The target is a bacterial prephenate dehydrogenase, or possibly one domain of it. Its binding site is mostly helical, mixing leucine, valine and isoleucine side chains with glutamines and charged residues.

Target sequence: MDTLLQQLDENLKELYRKALDADAILEQLQQQGQAKYQAVFAKDAGFKVESNRFMPYLAETAEQIAAMRHSQQFNTATLQRVVQQLQLLHKTLAELRIAVKA

The binder is an 81-residue minibinder that meets this site mainly through its first and third helices.

Starting sequence: SGSFVAMLNLVMEFLKVIAEQNPKKGKKIKKLIDKYKDRVKNFAETVEKADDDDVDEEREIVKEYTEIRDSIFGEFNAIMA

The two are predicted to dock like this:
């Protein structure tokens, strides 16, 4: 369990930097009329929040991890949901970076 | 690109924790972990050698990550069904 929690924290740290950079890019593109206002993830992606920025989604995942630490409840469904959210964040941030560089 | 290595390391630790929580299915999950150990290691080596500024290499990294992730979760979900 301690190793899993350490890996969760490491992934959150990786994502914070990337989400800040991505949100700055999204802000710039929308101000320039090059991107429409749209939620980053679809309603069925497994997040409760709905936002045109990455940071609110990452905050939701971070709050779920903090809640698991506080409650000391680490059931399979909750762990799998958090892991799925993190993998979606990693993949979508990388796809944005590729799209901007291309 | 290094972030996908961190993500796969997390997936592997997730599998270890679930195997410990589920004695009935734990042997199958441990076999799943062992099955992908080398592929995750080889992926990490590929990412280490990749040029972060090469868009084509980054596309291939995302593709390989997605294939590994989908294979692992596909088998995990079949075990847990």
């Amino acid at each position: 369990m301690d190793t899993l929690l350490q890996q969760l924290d490491e992934n959150l740290k990786e994502l914070y930097r990337k989400a800040l950079d991505a949100d700055a890019i999204l802000e710039q593109l929308q101000q320039q009329g090059q991107a429409k206002y749209q939620a980053v993830f679809a309603k069925d992606a497994g997040f409760k929040v709905e936002s045109n920025r990455f940071m609110p989604y990452l905050a939701e995942t971070a709050e779920q991890i903090a809640a698991m630490r506080h409650s000391q409840q680490f059931n399979t469904a909750t762990l799998q949901r958090v892991v799925q959210q993190l993998q979606l964040l990693h993949k979508t941030l990388a796809e944005l970076r590729i799209a901007v560089k291309a | 690109s290094g972030s996908f290595v961190a993500m796969l390391n997390l997936v592997m630790e997730f599998l270890k924790v679930i195997a410990e929580q589920n004695p009935k299915k734990g042997k199958k999950i441990k076999k799943l972990i062992d099955k992908y150990k080398d592929r995750v290691k080889n992926f990490a080596e590929t990412v280490e050698k990749a040029d972060d500024d090469d868009v084509d290499e980054e596309r291939e990294i995302v593709k390989e990550y997605t294939e590994i992730r989908d294979s692992i979760f596909g088998e995990f979900n079949a075990i847990m069904a």

All structures and outcomes here come from computation, not from experiment. Each mutant is compared with the parent sequence, meaning the best design up to that point.

## L10V

If the binder undergoes L10V, its complex is predicted to form far less readily. Leu10, on the binder's first helix, rests against target Gln7, Leu8, Asn11 and Val83. Valine reaches only Gln7 and Leu8, so it is probably too short to fill this space. Leucine stays.

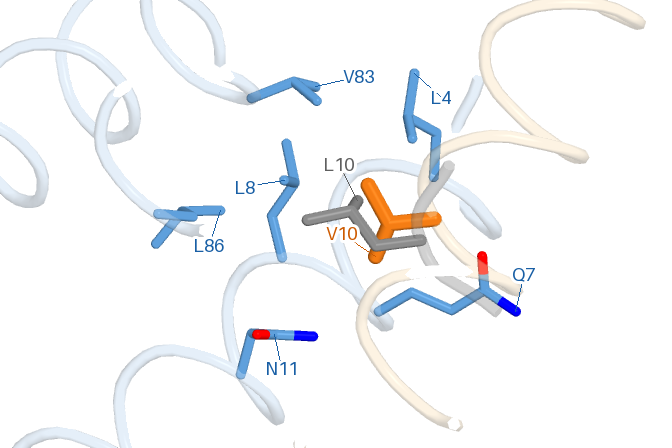
L10V, with the old side chain gray, the new one orange and target residues, including Gln7, Leu8, Asn11 and Val83, blue. Each close-up shows one of several predicted models, with close polar atoms joined by dashes; the text follows the consensus of the predictions, so the two can differ.

## S3Q + M7Y

The predicted effect of S3Q + M7Y is weaker binding. On the first helix, Gln3 hydrogen-bonds to target His90, and Tyr7 to the backbone of target Val83, but binder Phe4 loses touch with target His90 and Lys91. The larger side chains may crowd the interface, though neither can be blamed alone. Both changes are dropped.

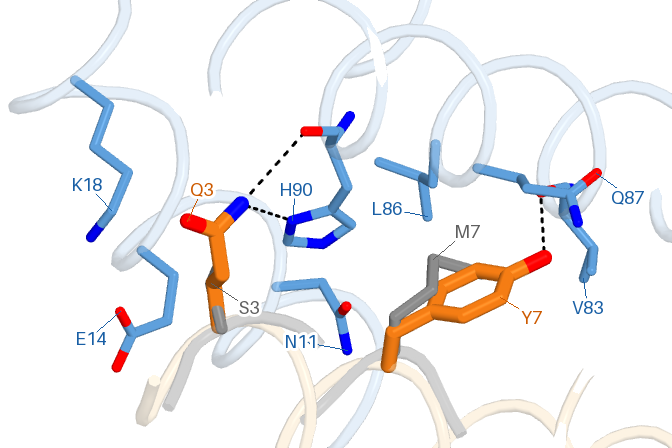
S3Q + M7Y beside target Lys18, Val83, Gln87 and His90.

## F4L

F4L makes the binder hold its target better in the prediction. Phe4, on the first helix, lies against target His90, Lys91 and Ala94, while leucine keeps only His90. The contacts don't explain the gain, though a smaller, flexible side chain may fit more comfortably. F4L enters the parent sequence.

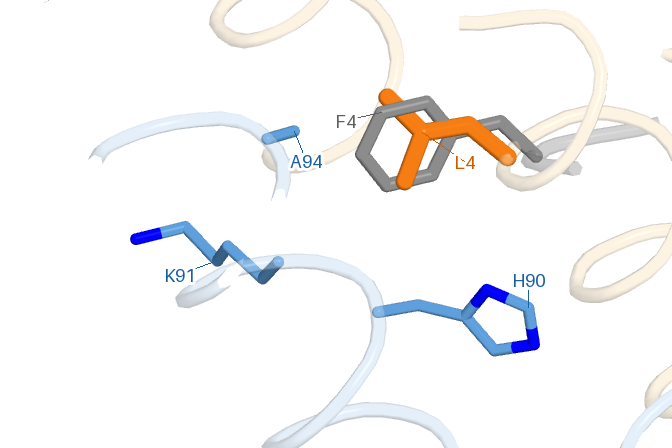
F4L next to target His90, Lys91 and Ala94.

## Y65Q

The Y65Q mutant is expected to bind less avidly than the parent sequence. Tyr65, on the binder's third helix, leans on target Lys91, whereas glutamine finds no lasting partner. Binder Thr66 also loses Lys91, and binder Arg69 its hydrogen bond to target Gln87. The ring seems to support this whole patch, and it stays.

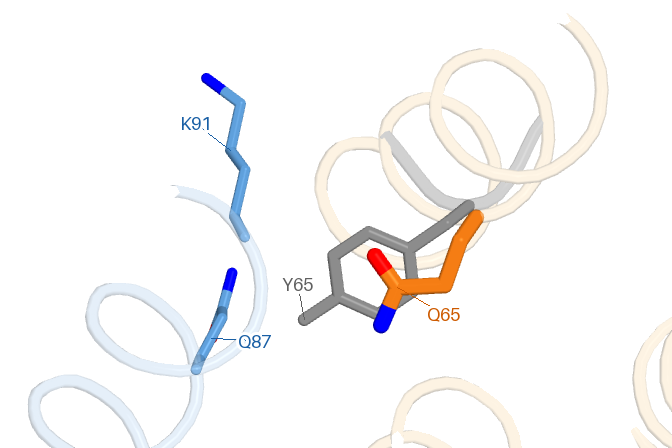
Y65Q with target Gln87 and Lys91.

## V62Y

What V62Y does, basically, is reduce predicted binding. Val62, on the third helix, touches target Ile98, and tyrosine adds target Ala94 and a hydrogen bond to Glu95. However, binder Leu4, Leu10 and Thr66 all give up interactions, suggesting that the ring's bulk disturbs the fit elsewhere. Valine is kept.

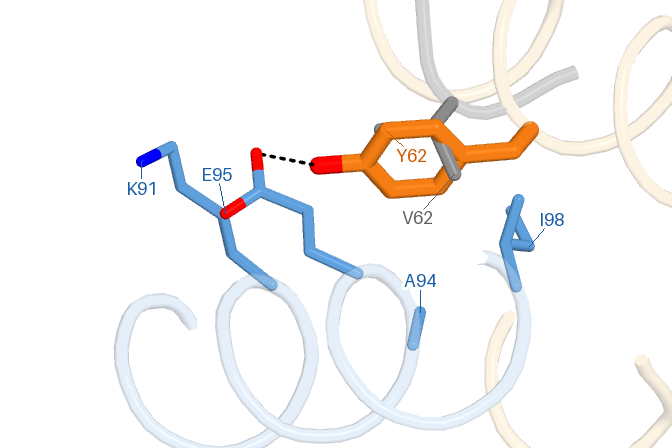
V62Y near target Ala94, Glu95 and Ile98.

## L10I

With L10I, the complex is expected to form far less readily. Isoleucine still meets target Gln7, Leu8 and Asn11, but the backbone hydrogen bond to Gln7 disappears, as does the one from binder Ala6 to Asn11. Like valine, isoleucine branches right beside the backbone, a shape that may seat poorly here. Leu10 remains.

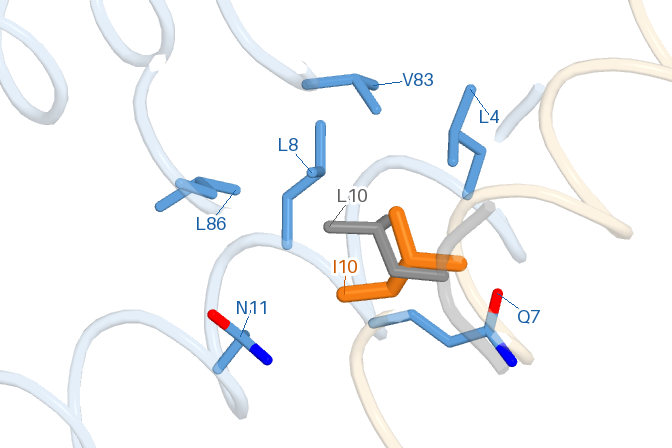
L10I among target Gln7, Leu8 and Asn11.

## L4Y

The computed effect of L4Y is that binding gets much weaker. Tyrosine trades leucine's contact with target His90 for Ala94, while binder Leu10 and Arg69 lose hydrogen bonds to target Gln7 and Gln87. Taken with the phenylalanine result, this suggests that an aromatic ring fits poorly here. Leu4 stays.

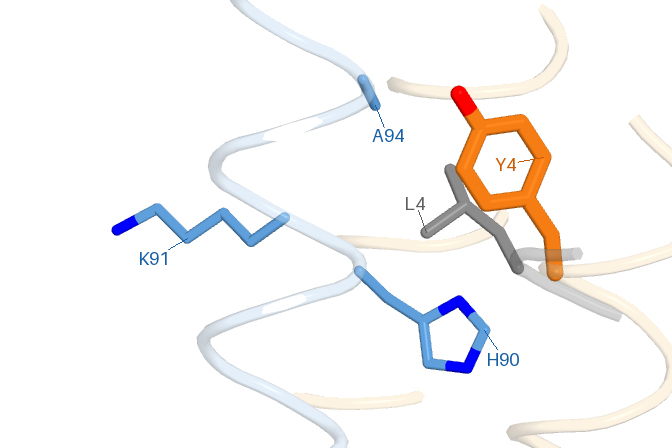
L4Y alongside target His90, Lys91 and Ala94.

## A6K + V55A

A6K + V55A makes little difference to modelled binding. Binder Lys6 forms a salt bridge with target Glu14, replacing alanine's backbone hydrogen bond to Asn11. On the third helix, Ala55 loses valine's contact with target Lys101. Gains and losses may cancel, or both changes may be minor. Neither is carried forward.

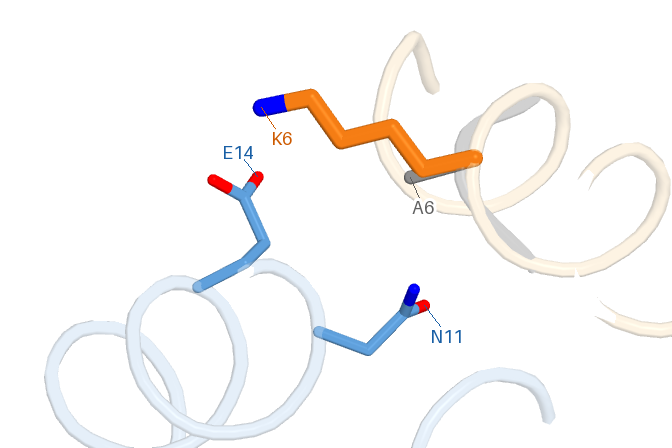
A6K with target Asn11 and Glu14.

## V17W

The V17W mutant is predicted to bind about as well as the parent sequence. Val17, on the first helix, touches target Met1 and Leu4, and tryptophan also spreads over Phe74, Asn75, Thr76 and Leu79. Binder Gln21 and Asn77 lose hydrogen bonds to the target, perhaps offsetting the added packing. Valine is retained.

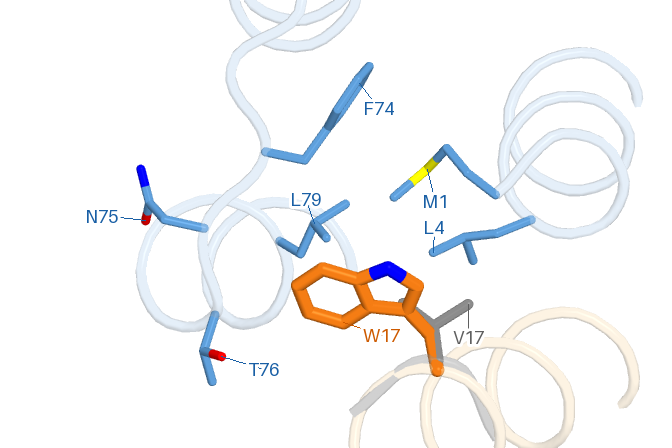
V17W amid target Met1, Leu4, Phe74, Thr76 and Leu79.

## D53E

Basically, D53E leaves predicted binding as it was. In this comparison, either acid on the binder loop only grazes target Lys101. Glutamate keeps the negative charge and its extra length finds no new partner, so Asp53 stays.

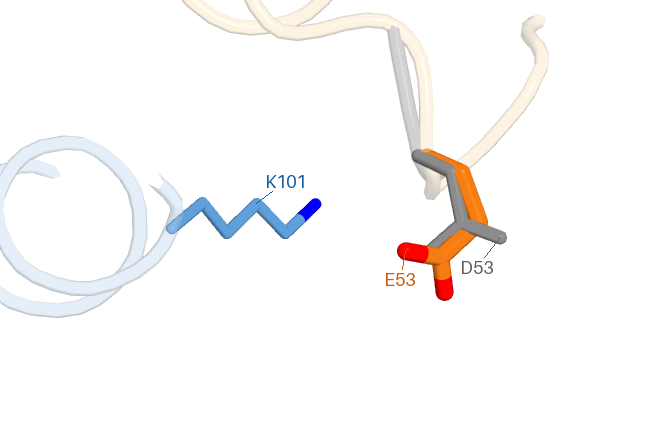
D53E near target Lys101.

## S3G + E58Q

If the binder takes on S3G + E58Q, its complex is predicted to form more readily. Binder Ser3 touches target Lys18, whereas Gly3 hydrogen-bonds through its backbone to target Glu14 and His90, and neighbouring Leu4 gains target Ala94. On the third helix, Gln58 lies against target Ile98 just as glutamate does. Losing the serine side chain may allow a closer approach, but neither change is tested alone. Both join the parent sequence.

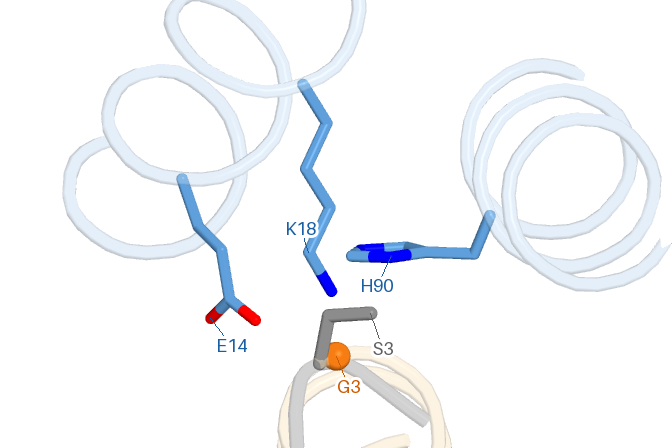
S3G with target Glu14, Lys18 and His90.

## M7G

The expected effect of M7G is stronger binding. Binder Met7 lies across target Val83, Leu86, Gln87 and His90. Glycine gives up that packing, but its backbone hydrogen-bonds to Gln87. Binder Leu10 now reaches Val83 and Leu86, and binder Ala6 regains its bond to target Asn11.

Glycine often lets helices nestle together, so the methionine may act as a spacer. That would also fit the weaker prediction for the mutant carrying Tyr7. M7G is carried forward.

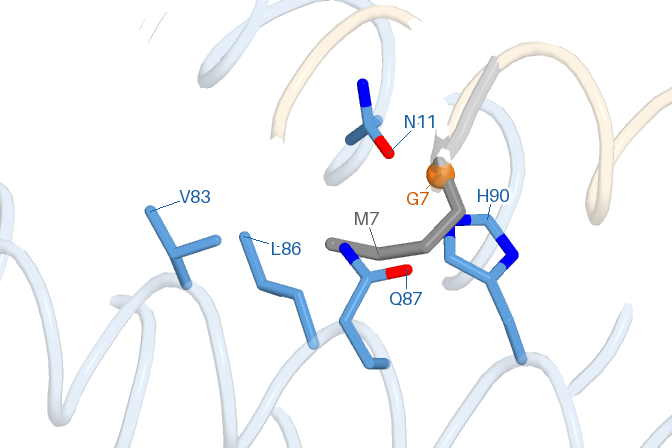
M7G facing target Val83, Leu86, Gln87 and His90.

## L10N

L10N makes the design a worse binder in the prediction. Leu10 now sits among target Gln7, Leu8, Asn11, Val83 and Leu86, while asparagine offers just a hydrogen bond to Gln7. A short polar amide is probably a poor match for this largely hydrophobic pocket. Leucine is kept.

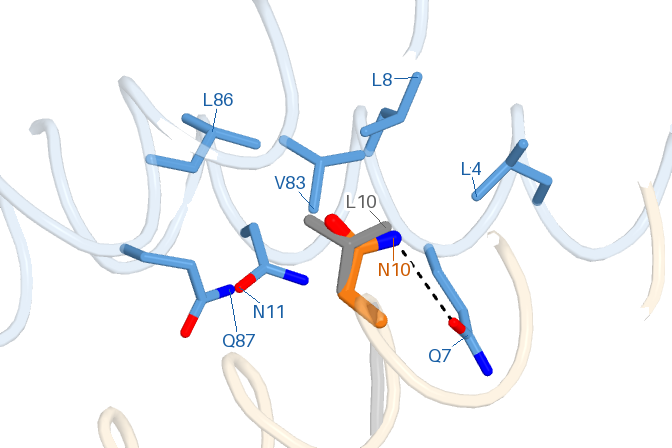
L10N among target Gln7, Leu8, Val83 and Leu86.

## V55G

The V55G mutant is expected to bind about as avidly as the parent sequence. Binder Val55 contacts target Lys101 and Ala102, whereas glycine merely brushes Ile98, and binder Asp52 loses its backbone hydrogen bond to Lys101. As the alanine mutant also suggests, packing at this edge seems to matter little. The parent sequence is unchanged.

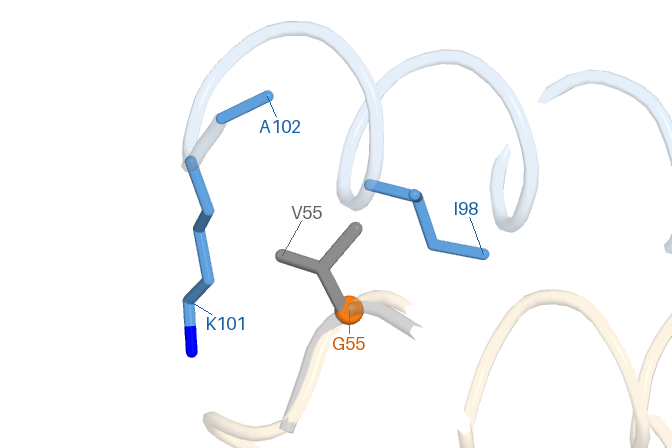
V55G beside target Ile98, Lys101 and Ala102.

## R59T

R59T essentially leaves computed binding where it was. Arg59, on the third helix, rests against target Ile98, which the shorter threonine hardly reaches. The arginine makes no salt bridge with the target and its packing appears dispensable. With nothing gained, the change is not adopted.

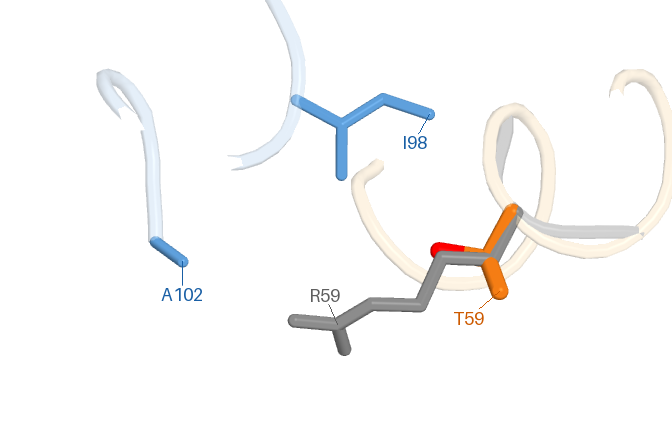
R59T with target Ile98 and Ala102.

## S1W + L4I

With S1W + L4I, the complex is predicted to form far less readily. At the binder's tip, Ser1 only skims target Lys18, while tryptophan lies across Ala94, Arg97 and Ile98. Ile4 has little of leucine's contact with target His90 and Ala94, and binder Asp53 and Val55 lose target Lys101. The tryptophan may wedge the partners apart, the isoleucine may fit badly, or both. Neither is kept.

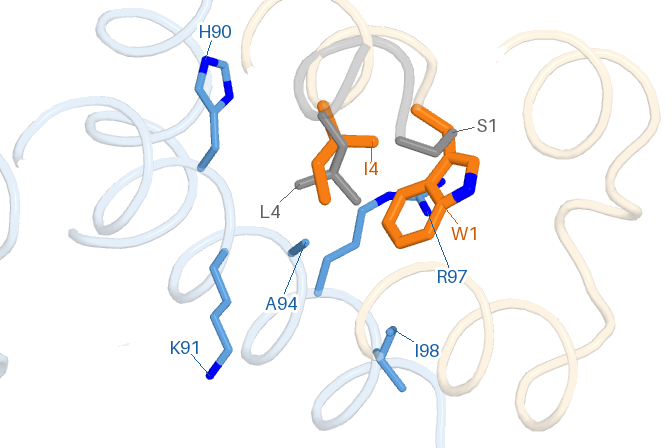
S1W + L4I near target His90, Ala94, Arg97 and Ile98.

## V11A + F14I

The modelled effect of V11A + F14I is that binding gets weaker. On the first helix, Ala11 largely loses valine's contact with target Gln87. Ile14 keeps phenylalanine's contacts with target Leu79 and Val83 but swaps Gln80 for the target's Leu4. The smaller side chains probably fill the interface less well, though their effects can't be separated. Both changes are discarded.

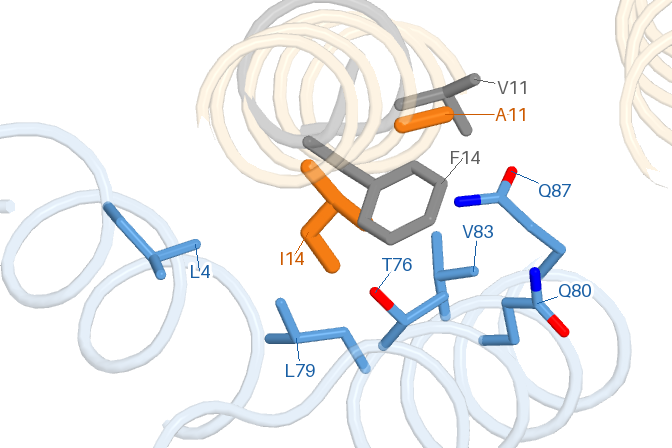
V11A + F14I with target Leu79, Gln80, Val83 and Gln87.

## What this target wants

The best design carries S3G + F4L + M7G + E58Q. It is predicted to bind far better than the start, with a confidently modelled interface.

Final sequence: SGGLVAGLNLVMEFLKVIAEQNPKKGKKIKKLIDKYKDRVKNFAETVEKADDDDVDEQREIVKEYTEIRDSIFGEFNAIMA

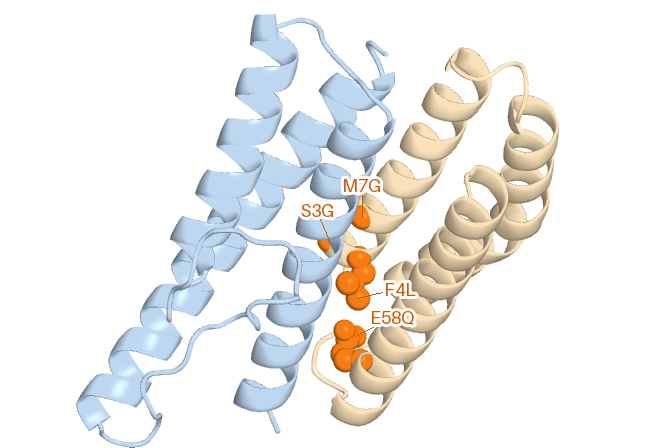
The final complex, with the target pale blue, the binder pale orange and the side chains that differ from the start as orange spheres.

The predictions favor a first helix that sits close to the target. Binder position 10 wants leucine, reaching target Leu8, Val83 and Leu86, rather than valine, isoleucine or asparagine. Position 4 prefers leucine to an aromatic ring beside target His90. Glycine is favored at position 7, where the backbone bonds to target Gln87, and at position 3 when paired with Gln58. Val11 and Phe14 are best kept together.

On the binder's third helix, the predictions favor Tyr65 against target Lys91 and a compact valine at position 62. Binder positions 17, 53, 55 and 59 tolerate the changes tried. The main thing to avoid is bulk that adds local contacts while loosening the rest of the interface.